Designing a minibinder against a Glomeromycetes alpha/beta-hydrolase

The target is an alpha/beta-hydrolase from Glomeromycetes: MSDKALKVLYIHGRESSSQTGKCQFLKQHFNVYAADMPTQDFDADLRLQEKFVKEIQPDVIVGSSYGGAIAVTMLQKGTWKGPTILLAQAFVRYQSYDPSKLWLPEGVAITLIHGTKDKIVEIEGSRLLATKGTPQLVEMIEVSDEHQLHSLIDSQMFLDSVREVYEKQKGYQD

The starting binder is: MKKLTKEEIEELYKLAEEAFKEVKKMGKEFDKYIEEKGKKKVRFPREILLPAADIYEFALSLLHIIEESEKQ

Folding the sequences together gives this model.
């Protein structure tokens, strides 16, 4: 599949938008869809993204911070079951300390990327989630960066991560 | 099951805080390891993450116990 044919649903973070540099960078290379969210009501935003998943049927979801928490929630509910990139994901911050909610579904390719200098969302939450799900499908990438992950803009590694999570899922399902 | 006393809640918060501090110390060792390998990024297998992740999960469970007690 060519990069331009690859459908990416981008779910932005709190106090952000579809105009964020990371989303705009991905749009230069992939077929990216992004809906602006008010980010005031998690359940309402979740339902919006679940509807968007049905309408778009993306190949990959990229969820950032608050949008990462939405993506994890969809994975747990089964309303999304596809390859996922989680950028500085904030599931613990926005959902629950409850240990029984700290899981990832089996059989789904998931890549977590987190900045080692992130002072907004603790990297430890991503390290914990990276221990869940199917071992050969889930990986953690740590980068020398802060919460916003601005080093991903213009990054070949970021583009490769999107392609790799998609190909990893396809290879597992085959 | 009885509600936790104020003193018990304070002790659990203290224990969680100590556990979070240990996880942060272990995280600095991950950062040191990454720098020693000369890479900007490192892909960690599950087994390398588990010791710190287990302590972090323990700390979260303490916060969860307090949260559940306060809902009573």
């Amino acid at each position: 599949m060519s990069d331009k044919a690859l459908k990416v649903l981008y779910i932005h973070g709190r106090e952000s938008s579809s105009q964020t540099g990371k989303c705009q960078f991905l749009k230069q290379h992939f077929n990216v869809y992004a809906a602006d969210m008010p980010t005031q009501d998690f359940d309402a935003d979740l339902r919006l993204q679940e509807k968007f998943v049905k309408e778009i049927q993306p190949d990959v979801i990229v969820g950032s911070s608050y949008g990462g928490a939405i993506a994890v929630t969809m994975l747990q509910k089964g309303t999304w079951k596809g390859p996922t990139i989680l950028l500085a994901q904030a599931f613990v911050r926005y959902q629950s300390y409850d240990p029984s909610k700290l899981w990832l579904p089996e059989g789904v390719a998931i890549t977590l990327i987190h900045g080692t200098k992130d002072k907004i969302v603790e990297i430890e939450g991503s390290r914990l989630l990276a221990t869940k799900g199917t071992p050969q499908l889930v990986e953690m990438i740590e980068v020398s960066d802060e919460h916003q992950l601005h080093s991903l803009i213009d990054s070949q590694m970021f583009l490769d991560s999107v392609r790799e999570v998609y190909e990893k899922q396809k290879g597992y399902q085959d | 099951m009885k509600k936790l006393t104020k003193e018990e809640i304070e002790e659990l918060y203290k224990l969680a805080e100590e556990a979070f501090k240990e996880v942060k110390k272990m995280g600095k060792e991950f950062d040191k390891y990454i720098e020693e390998k000369g890479k900007k990024k490192v892909r960690f297998p599950r087994e390398i993450l588990l010791p710190a992740a287990d302590i972090y999960e323990f700390a979260l469970s303490l916060l969860h116990i307090i949260e559940e007690s306060e809902k009573q």

All structures and binding effects described here come from a computer model, and none has been measured.

What happens when the binder receives Ile34→Met in its first helix? The calculation strongly disfavors this candidate, and the starting design remains the parent. Ile34 only grazes target Glu142, yet with methionine the model cannot place the binder reliably. So slight a contact does not explain so large a loss.

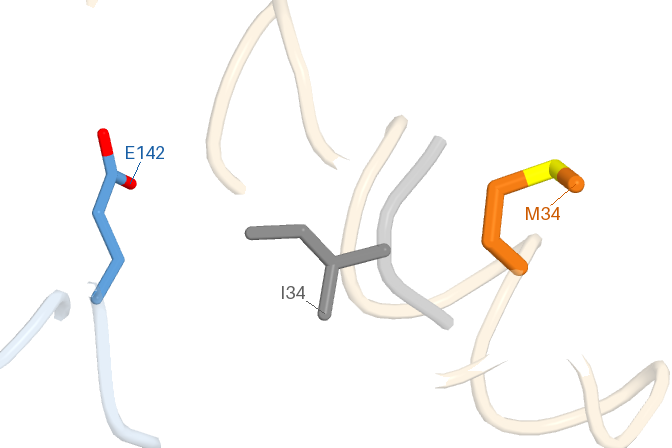
Ile34→Met is overlaid on the parent's pose near target Glu142, with the old side chain gray, the new one orange and the target blue. In every panel, a dashed line is a polar contact in that particular model; the text goes by what most predictions agree on, which may be fewer bonds.

How does the binder fare with Phe30→Glu, Lys40→Asp, Leu60→Met and Glu67→Asn together? It is far less likely to bind, by the model, which finds no dependable arrangement for the pair. In the parent, Phe30 of the first helix rests against target Arg127, while loop residue Lys40 and second-helix residues Leu60 and Glu67 merely skim the target. Losing the ring's packing may matter, but the four effects cannot be separated.

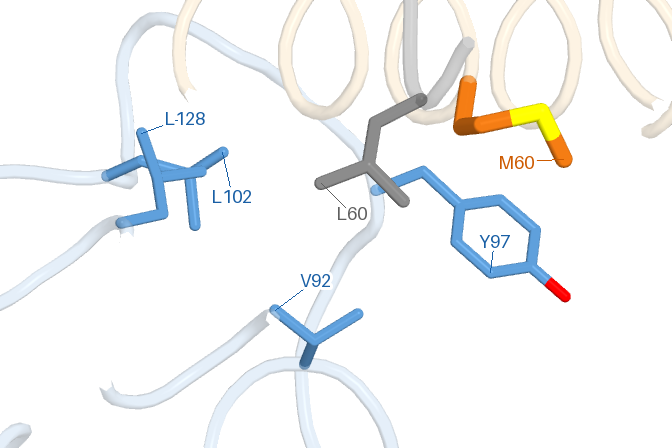
Leu60→Met is overlaid on the parent's pose among target Val92, Tyr97, Leu102 and Leu128.

Does Leu63→Met, in the binder's second helix, make a difference? Predicted binding is about the same, so the parent is kept. Either side chain lies against target Tyr97, suggesting that this ring accepts both nonpolar shapes. Elsewhere, binder Leu49 loses its contact with target Met140.

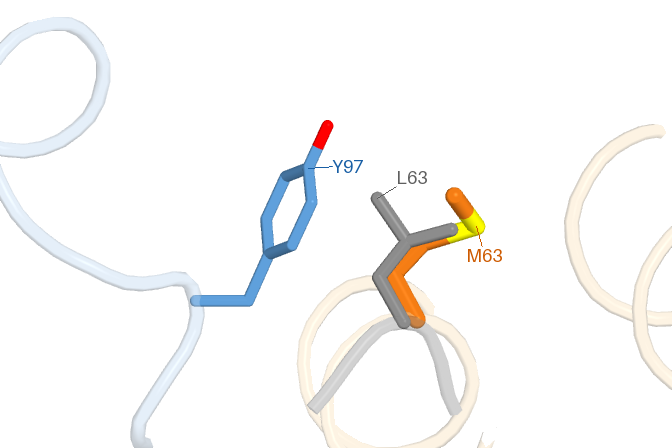
Leu63→Met is shown beside target Tyr97.

What comes of combining Asp31→Glu, Leu50→Glu, Glu57→Asp and Ser61→Met? The candidate is roughly level with the parent by the score and is not adopted. Binder positions 31, 50 and 57 still pack against target Thr116, Thr131 and Leu128, respectively, while Met61 finds no lasting partner. The salt bridges from position 31 to target Arg127 and from position 57 to target Lys132 both disappear, so neither seems essential in this combination.

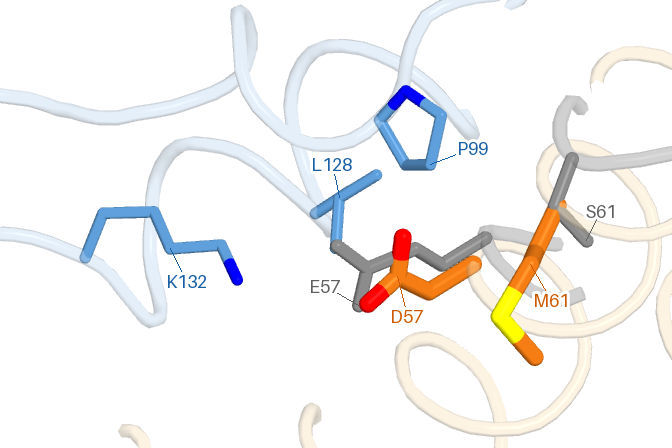
Glu57→Asp and Ser61→Met appear with target Pro99, Leu128 and Lys132.

What does reversing a charge in the binder's loop, Lys40→Glu, do? This candidate is predicted to bind more tightly and becomes the parent. The lysine brushes target Glu142, Val143 and Ser144, and the glutamate brushes only Glu142, so direct contacts do not explain the gain. It may come from a shift in how the helices sit: binder Phe20, Tyr56 and Glu57 gain packing against target Arg93, Glu122 and Leu102, respectively. Binder Asp31 also no longer lies close to the like charge of target Glu142.

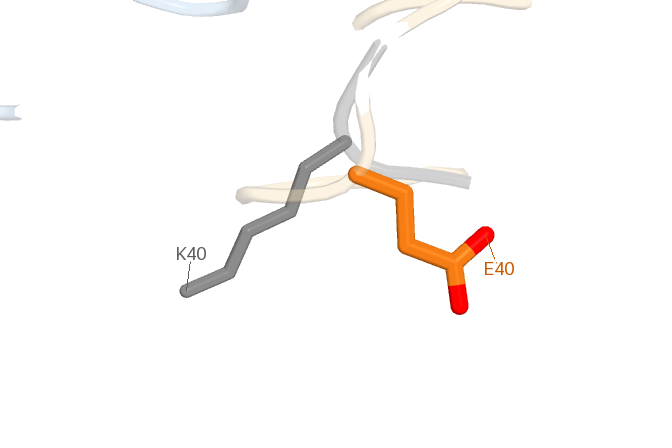
Lys40→Glu is shown with no target residue near enough to draw.

With Glu40 in place, how does Phe20→Met in the first helix compare? It is inferior by the score. The phenylalanine lies against target Arg93, whereas methionine only grazes target Glu122. The new packing of binder Tyr56 and Glu57 is lost, and binder Asp31 is again close to target Glu142. A flat aromatic face suits an arginine neighbor and may help seat this parent.

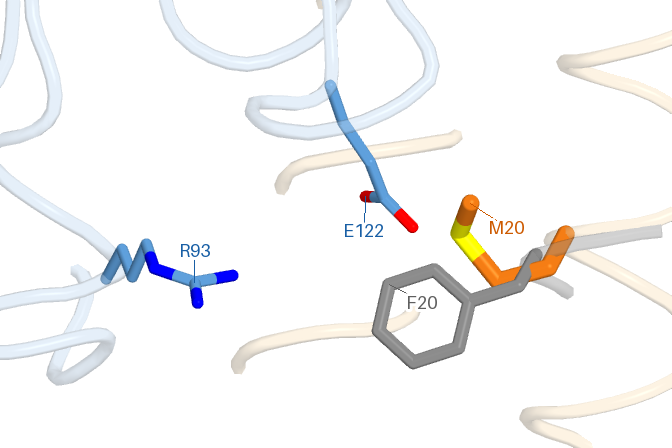
Phe20→Met is shown with target Arg93 and Glu122.

And if the same position takes a positive charge, Phe20→Arg? Binding is predicted to be much weaker than the parent's. Arginine forms a salt bridge with target Glu122, but gives up the contact with target Arg93, and the same packing is lost elsewhere as with methionine. Both results suggest that the ring supports a fit for which a new ion pair cannot compensate.

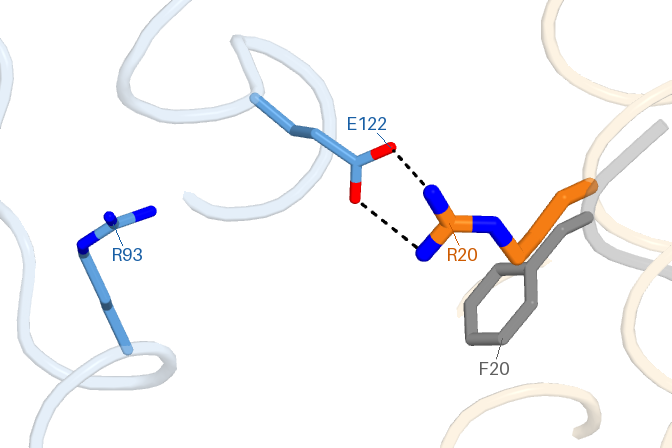
Phe20→Arg is shown with target Arg93 and Glu122.

What follows from enlarging a second-helix side chain with Ala53→Leu? The candidate is far inferior by the score. Alanine sits against target Leu128, and leucine reaches target Arg127 as well. The binder's loop gains contacts with target Ser144 and Ser151, but binder Phe20 leaves target Arg93 and binder Arg46 loses its hydrogen bond to the backbone of target Thr131. The extra bulk probably displaces a helix that alanine lets lie close.

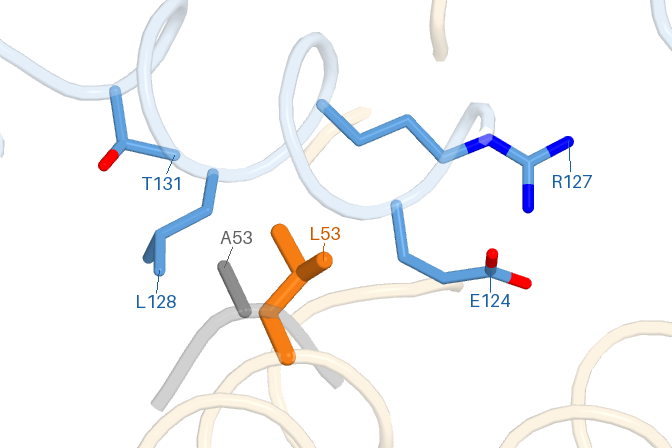
Ala53→Leu appears among target Glu124, Arg127, Leu128 and Thr131.

How do Ile34→Ala, Lys41→His, Leu50→Glu and Glu57→Asp perform as a set? They are heavily disfavored by the calculation, and no reliable complex emerges. In the current parent, Ile34 packs against target Thr116 and Glu142 through Ser144, and Lys41 against target Ile141 and Met157. The replacements at 50 and 57 were tolerated earlier, which casts suspicion on those at 34 and 41, although the parent and accompanying changes differ.

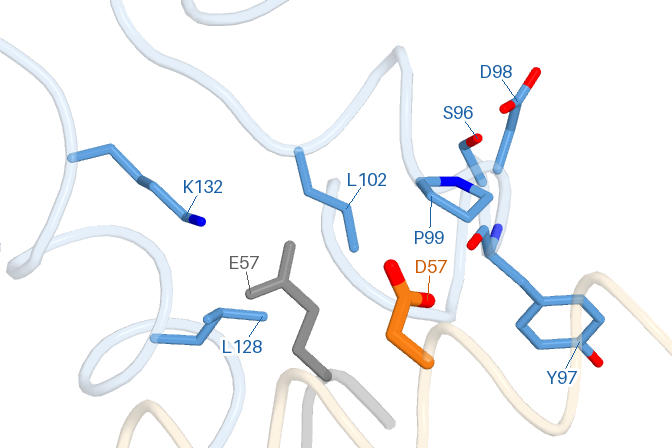
Glu57→Asp is overlaid on the parent's pose near target residues including Leu102, Leu128 and Lys132.

Where do Lys24→Arg, Phe30→Asn, Leu63→Tyr and His64→Ala leave the binder? It is less likely to bind, by the model. Binder Arg24 keeps the positive charge but not the lysine's salt bridge to target Glu124. Binder Asn30 scarcely reaches target Arg127, and Ala64 gives up the histidine's packing across target Tyr97, Asp98 and Pro99. Only binder Tyr63 maintains its contact, with target Tyr97. Thinner contact along both helices plausibly accounts for the decline.

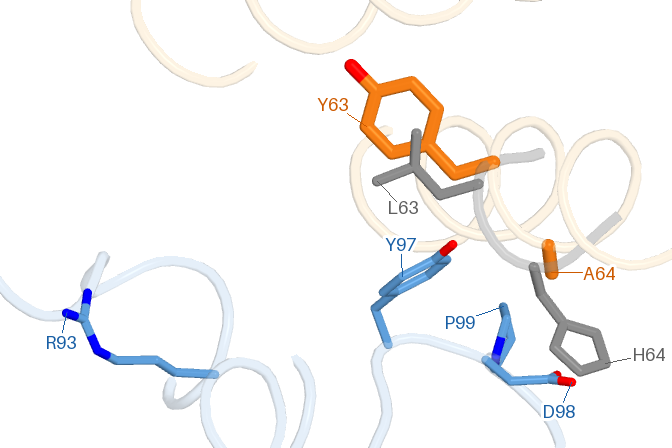
His64→Ala and Leu63→Tyr are shown with target Arg93, Tyr97, Asp98 and Pro99.

What is the effect of Leu60→Met on its own? The model predicts weaker binding. Leucine packs against target Arg93 and Tyr97, while methionine keeps Tyr97 and trades Arg93 for target Val92 and Leu102. Those nonpolar neighbors look suitable, but branched leucine may fit better, and a flexible methionine generally costs more to hold in one conformation.

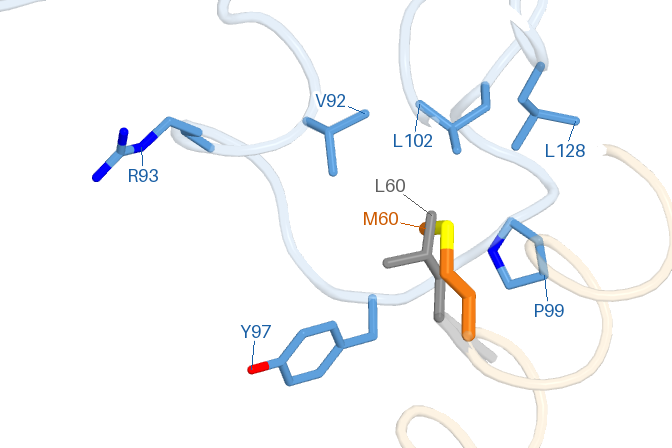
Leu60→Met appears with target residues including Val92, Arg93, Tyr97 and Leu102.

What if Phe30→Ile and Asp31→Glu in the first helix join Val42→His and Phe44→Val in the loop? The candidate is superior by the score, and all four replacements join Glu40 in the new parent. Binder Ile30 retains the packing against target Arg127, while Glu31 rests on target Thr116 in place of the aspartate's salt bridge to Arg127. Binder His42 preserves the backbone hydrogen bond with target Glu142. Binder Val44 still packs against that residue and restores a backbone hydrogen bond with target Met140, present in the starting design.

Valine favors an extended backbone, so it may help the loop pair with the target's strand, though no single replacement can be credited. Elsewhere, binder Leu49 regains target Met140 and binder Glu67 hydrogen-bonds to target Tyr97. Binder Phe20 loses its packing against target Arg93, so that contact is not needed in every setting.

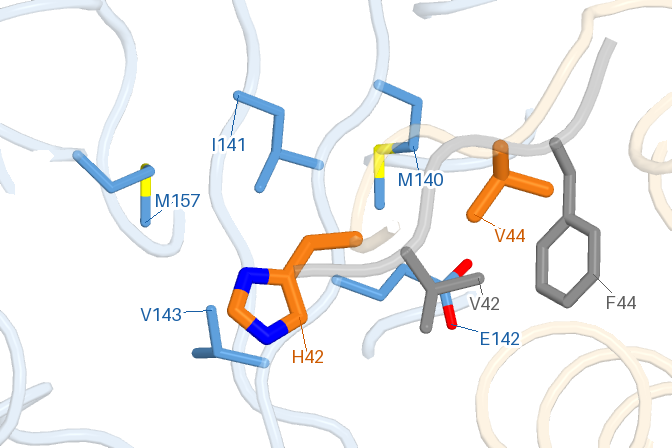
Val42→His and Phe44→Val are shown with target Met140, Ile141, Glu142, Val143 and Met157.

How does this parent respond to Gly27→Asp, Arg46→Leu, Leu50→His and Leu60→Asn? The calculation disfavors the combination. Binder Asp27 gains a salt bridge to target Arg127, but also sits near the negative charge of target Glu124. Binder Leu46 still touches target Pro135, yet its side chain cannot donate the arginine's hydrogen bond to the backbone of target Thr131. Binder positions 50 and 60 keep their packing partners. Repulsion and the missing hydrogen bond are both possible causes.

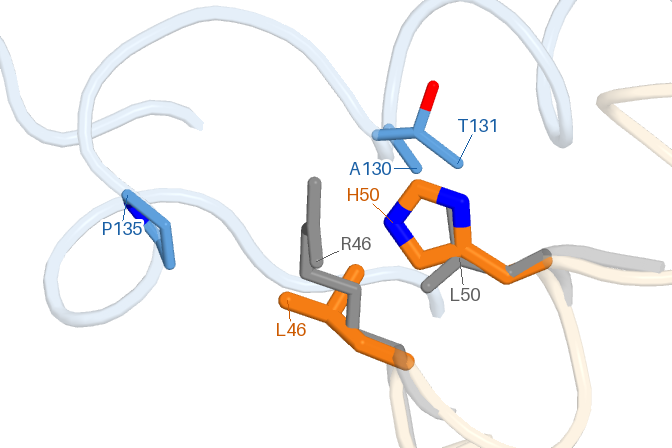
Arg46→Leu and Leu50→His appear beside target Ala130, Thr131 and Pro135.

What is the verdict on Val44→Arg, Leu50→Asn, Ser61→Leu and His64→Tyr? This candidate is predicted to bind far more weakly. Binder Leu61 gains packing against target Pro99, and binder Tyr64 adds a hydrogen bond to target Asp98. However, binder Arg44 lacks the backbone hydrogen bond to target Met140, and binder Asn50 hardly meets target Thr131. The loss of strand pairing and nearby packing may outweigh the additions farther along the helix.

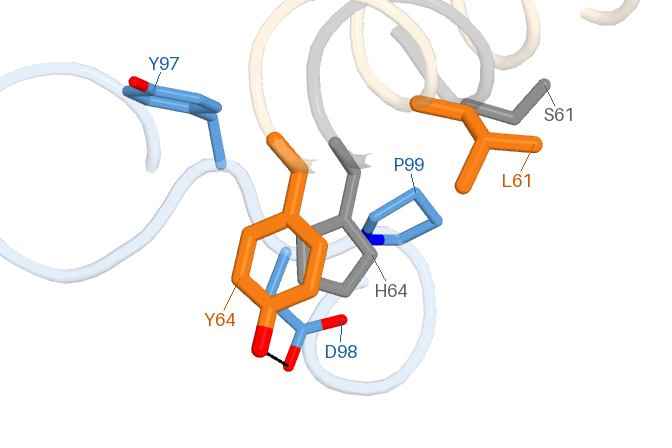
His64→Tyr and Ser61→Leu are shown with target Tyr97, Asp98 and Pro99.

How does Leu63→Met behave in the present parent? Again the calculation has no real preference, and leucine stays. Both residues lie against target Tyr97, supporting the idea that either nonpolar side chain serves here.

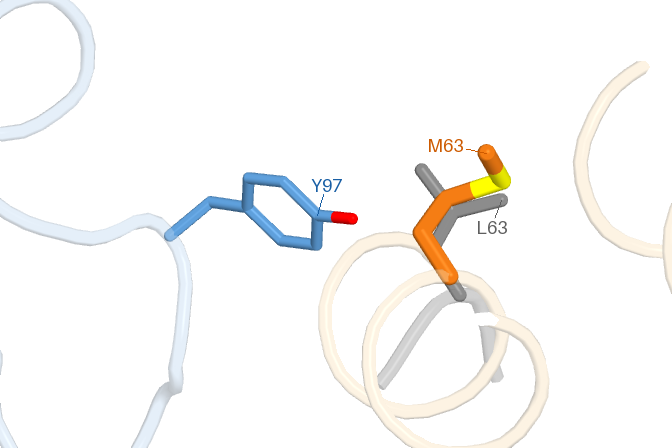
Leu63→Met is drawn next to target Tyr97.

Does a charge reversal in the first helix, Glu35→Lys, alter the prediction? The candidate is about as likely to bind as the parent, by the model, and is not carried forward. Neither side chain makes a persistent contact with the target, which probably explains why the charge matters little.

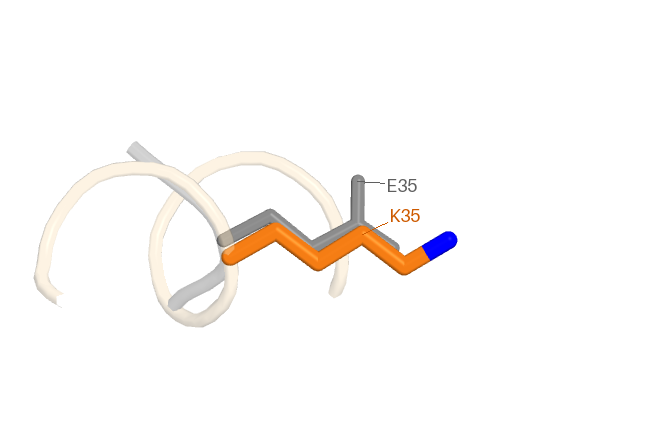
Glu35→Lys is shown without target residues, as none is close enough to draw.

What results from Val23→Tyr, Lys24→Met, Tyr56→Met and Leu63→His? By the score, the candidate is markedly inferior. Binder Tyr23 adds a hydrogen bond to target Arg127, but binder Met24 loses the salt bridge to target Glu124 and binder His63 no longer holds target Tyr97. Where binder Tyr56 spreads over target Glu124, Gly125 and Leu128, methionine meets only Glu124. A broad ring probably suits the surface left open by glycine, although its loss is not tested alone.

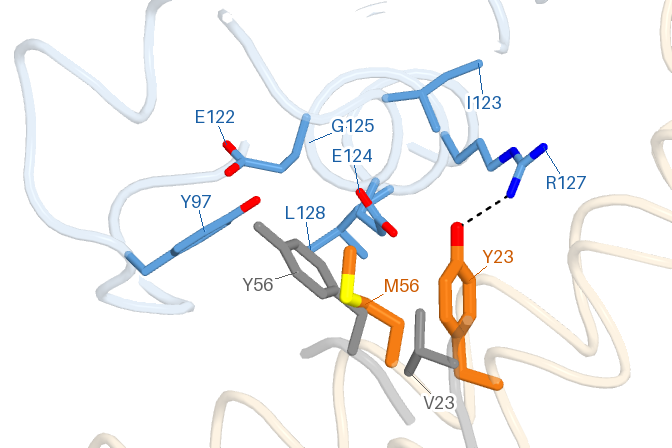
Tyr56→Met and Val23→Tyr appear with target residues including Glu124, Gly125, Arg127 and Leu128.

The best design overall carries Phe30→Ile, Asp31→Glu, Lys40→Glu, Val42→His and Phe44→Val. It is predicted to bind much more tightly than the starting binder, and the model is confident of its interface.

Its sequence is: MKKLTKEEIEELYKLAEEAFKEVKKMGKEIEKYIEEKGKEKHRVPREILLPAADIYEFALSLLHIIEESEKQ

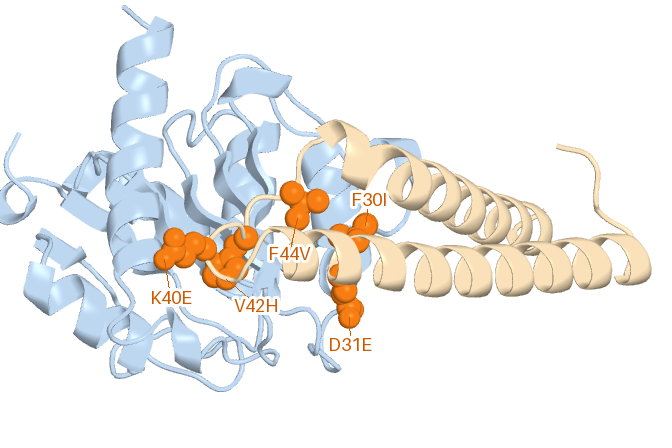
The whole final complex shows the target in pale blue and the binder in pale orange, with side chains that differ from the start as orange spheres.

The predictions favor a binder whose loop pairs with the target's strand while its helices cover the target surface from Glu124 to Thr131. In the loop, binder positions 42 and 44 make backbone hydrogen bonds to target Glu142 and Met140, with histidine and valine in the best combination. Between them, binder Arg43 pairs with target Glu139 and Glu164, though it is never varied. Glutamate is preferred to lysine at binder position 40.

On the binder's first helix, the favored pattern has Lys24 opposite target Glu124, a nonpolar residue at 30 against target Arg127, and isoleucine at 34. On its second, the pattern has Arg46 donating a hydrogen bond to the target backbone, a small residue at 53 and an aromatic one at 56 over target Leu128. Leucine at binder position 60 and leucine or methionine at 63 meet target Tyr97, with binder His64 covering the adjoining target loop.

The clearest things to avoid in the binder, each disfavored by the calculation on its own, are leucine at 53, methionine at 34 or 60, and methionine or arginine in place of Phe20. Polar residues at 30 and arginine at 44 are suspect only from combined replacements. Throughout, the predictions tend to favor preserving close packing and backbone pairing over adding a salt bridge or side-chain hydrogen bond at their expense.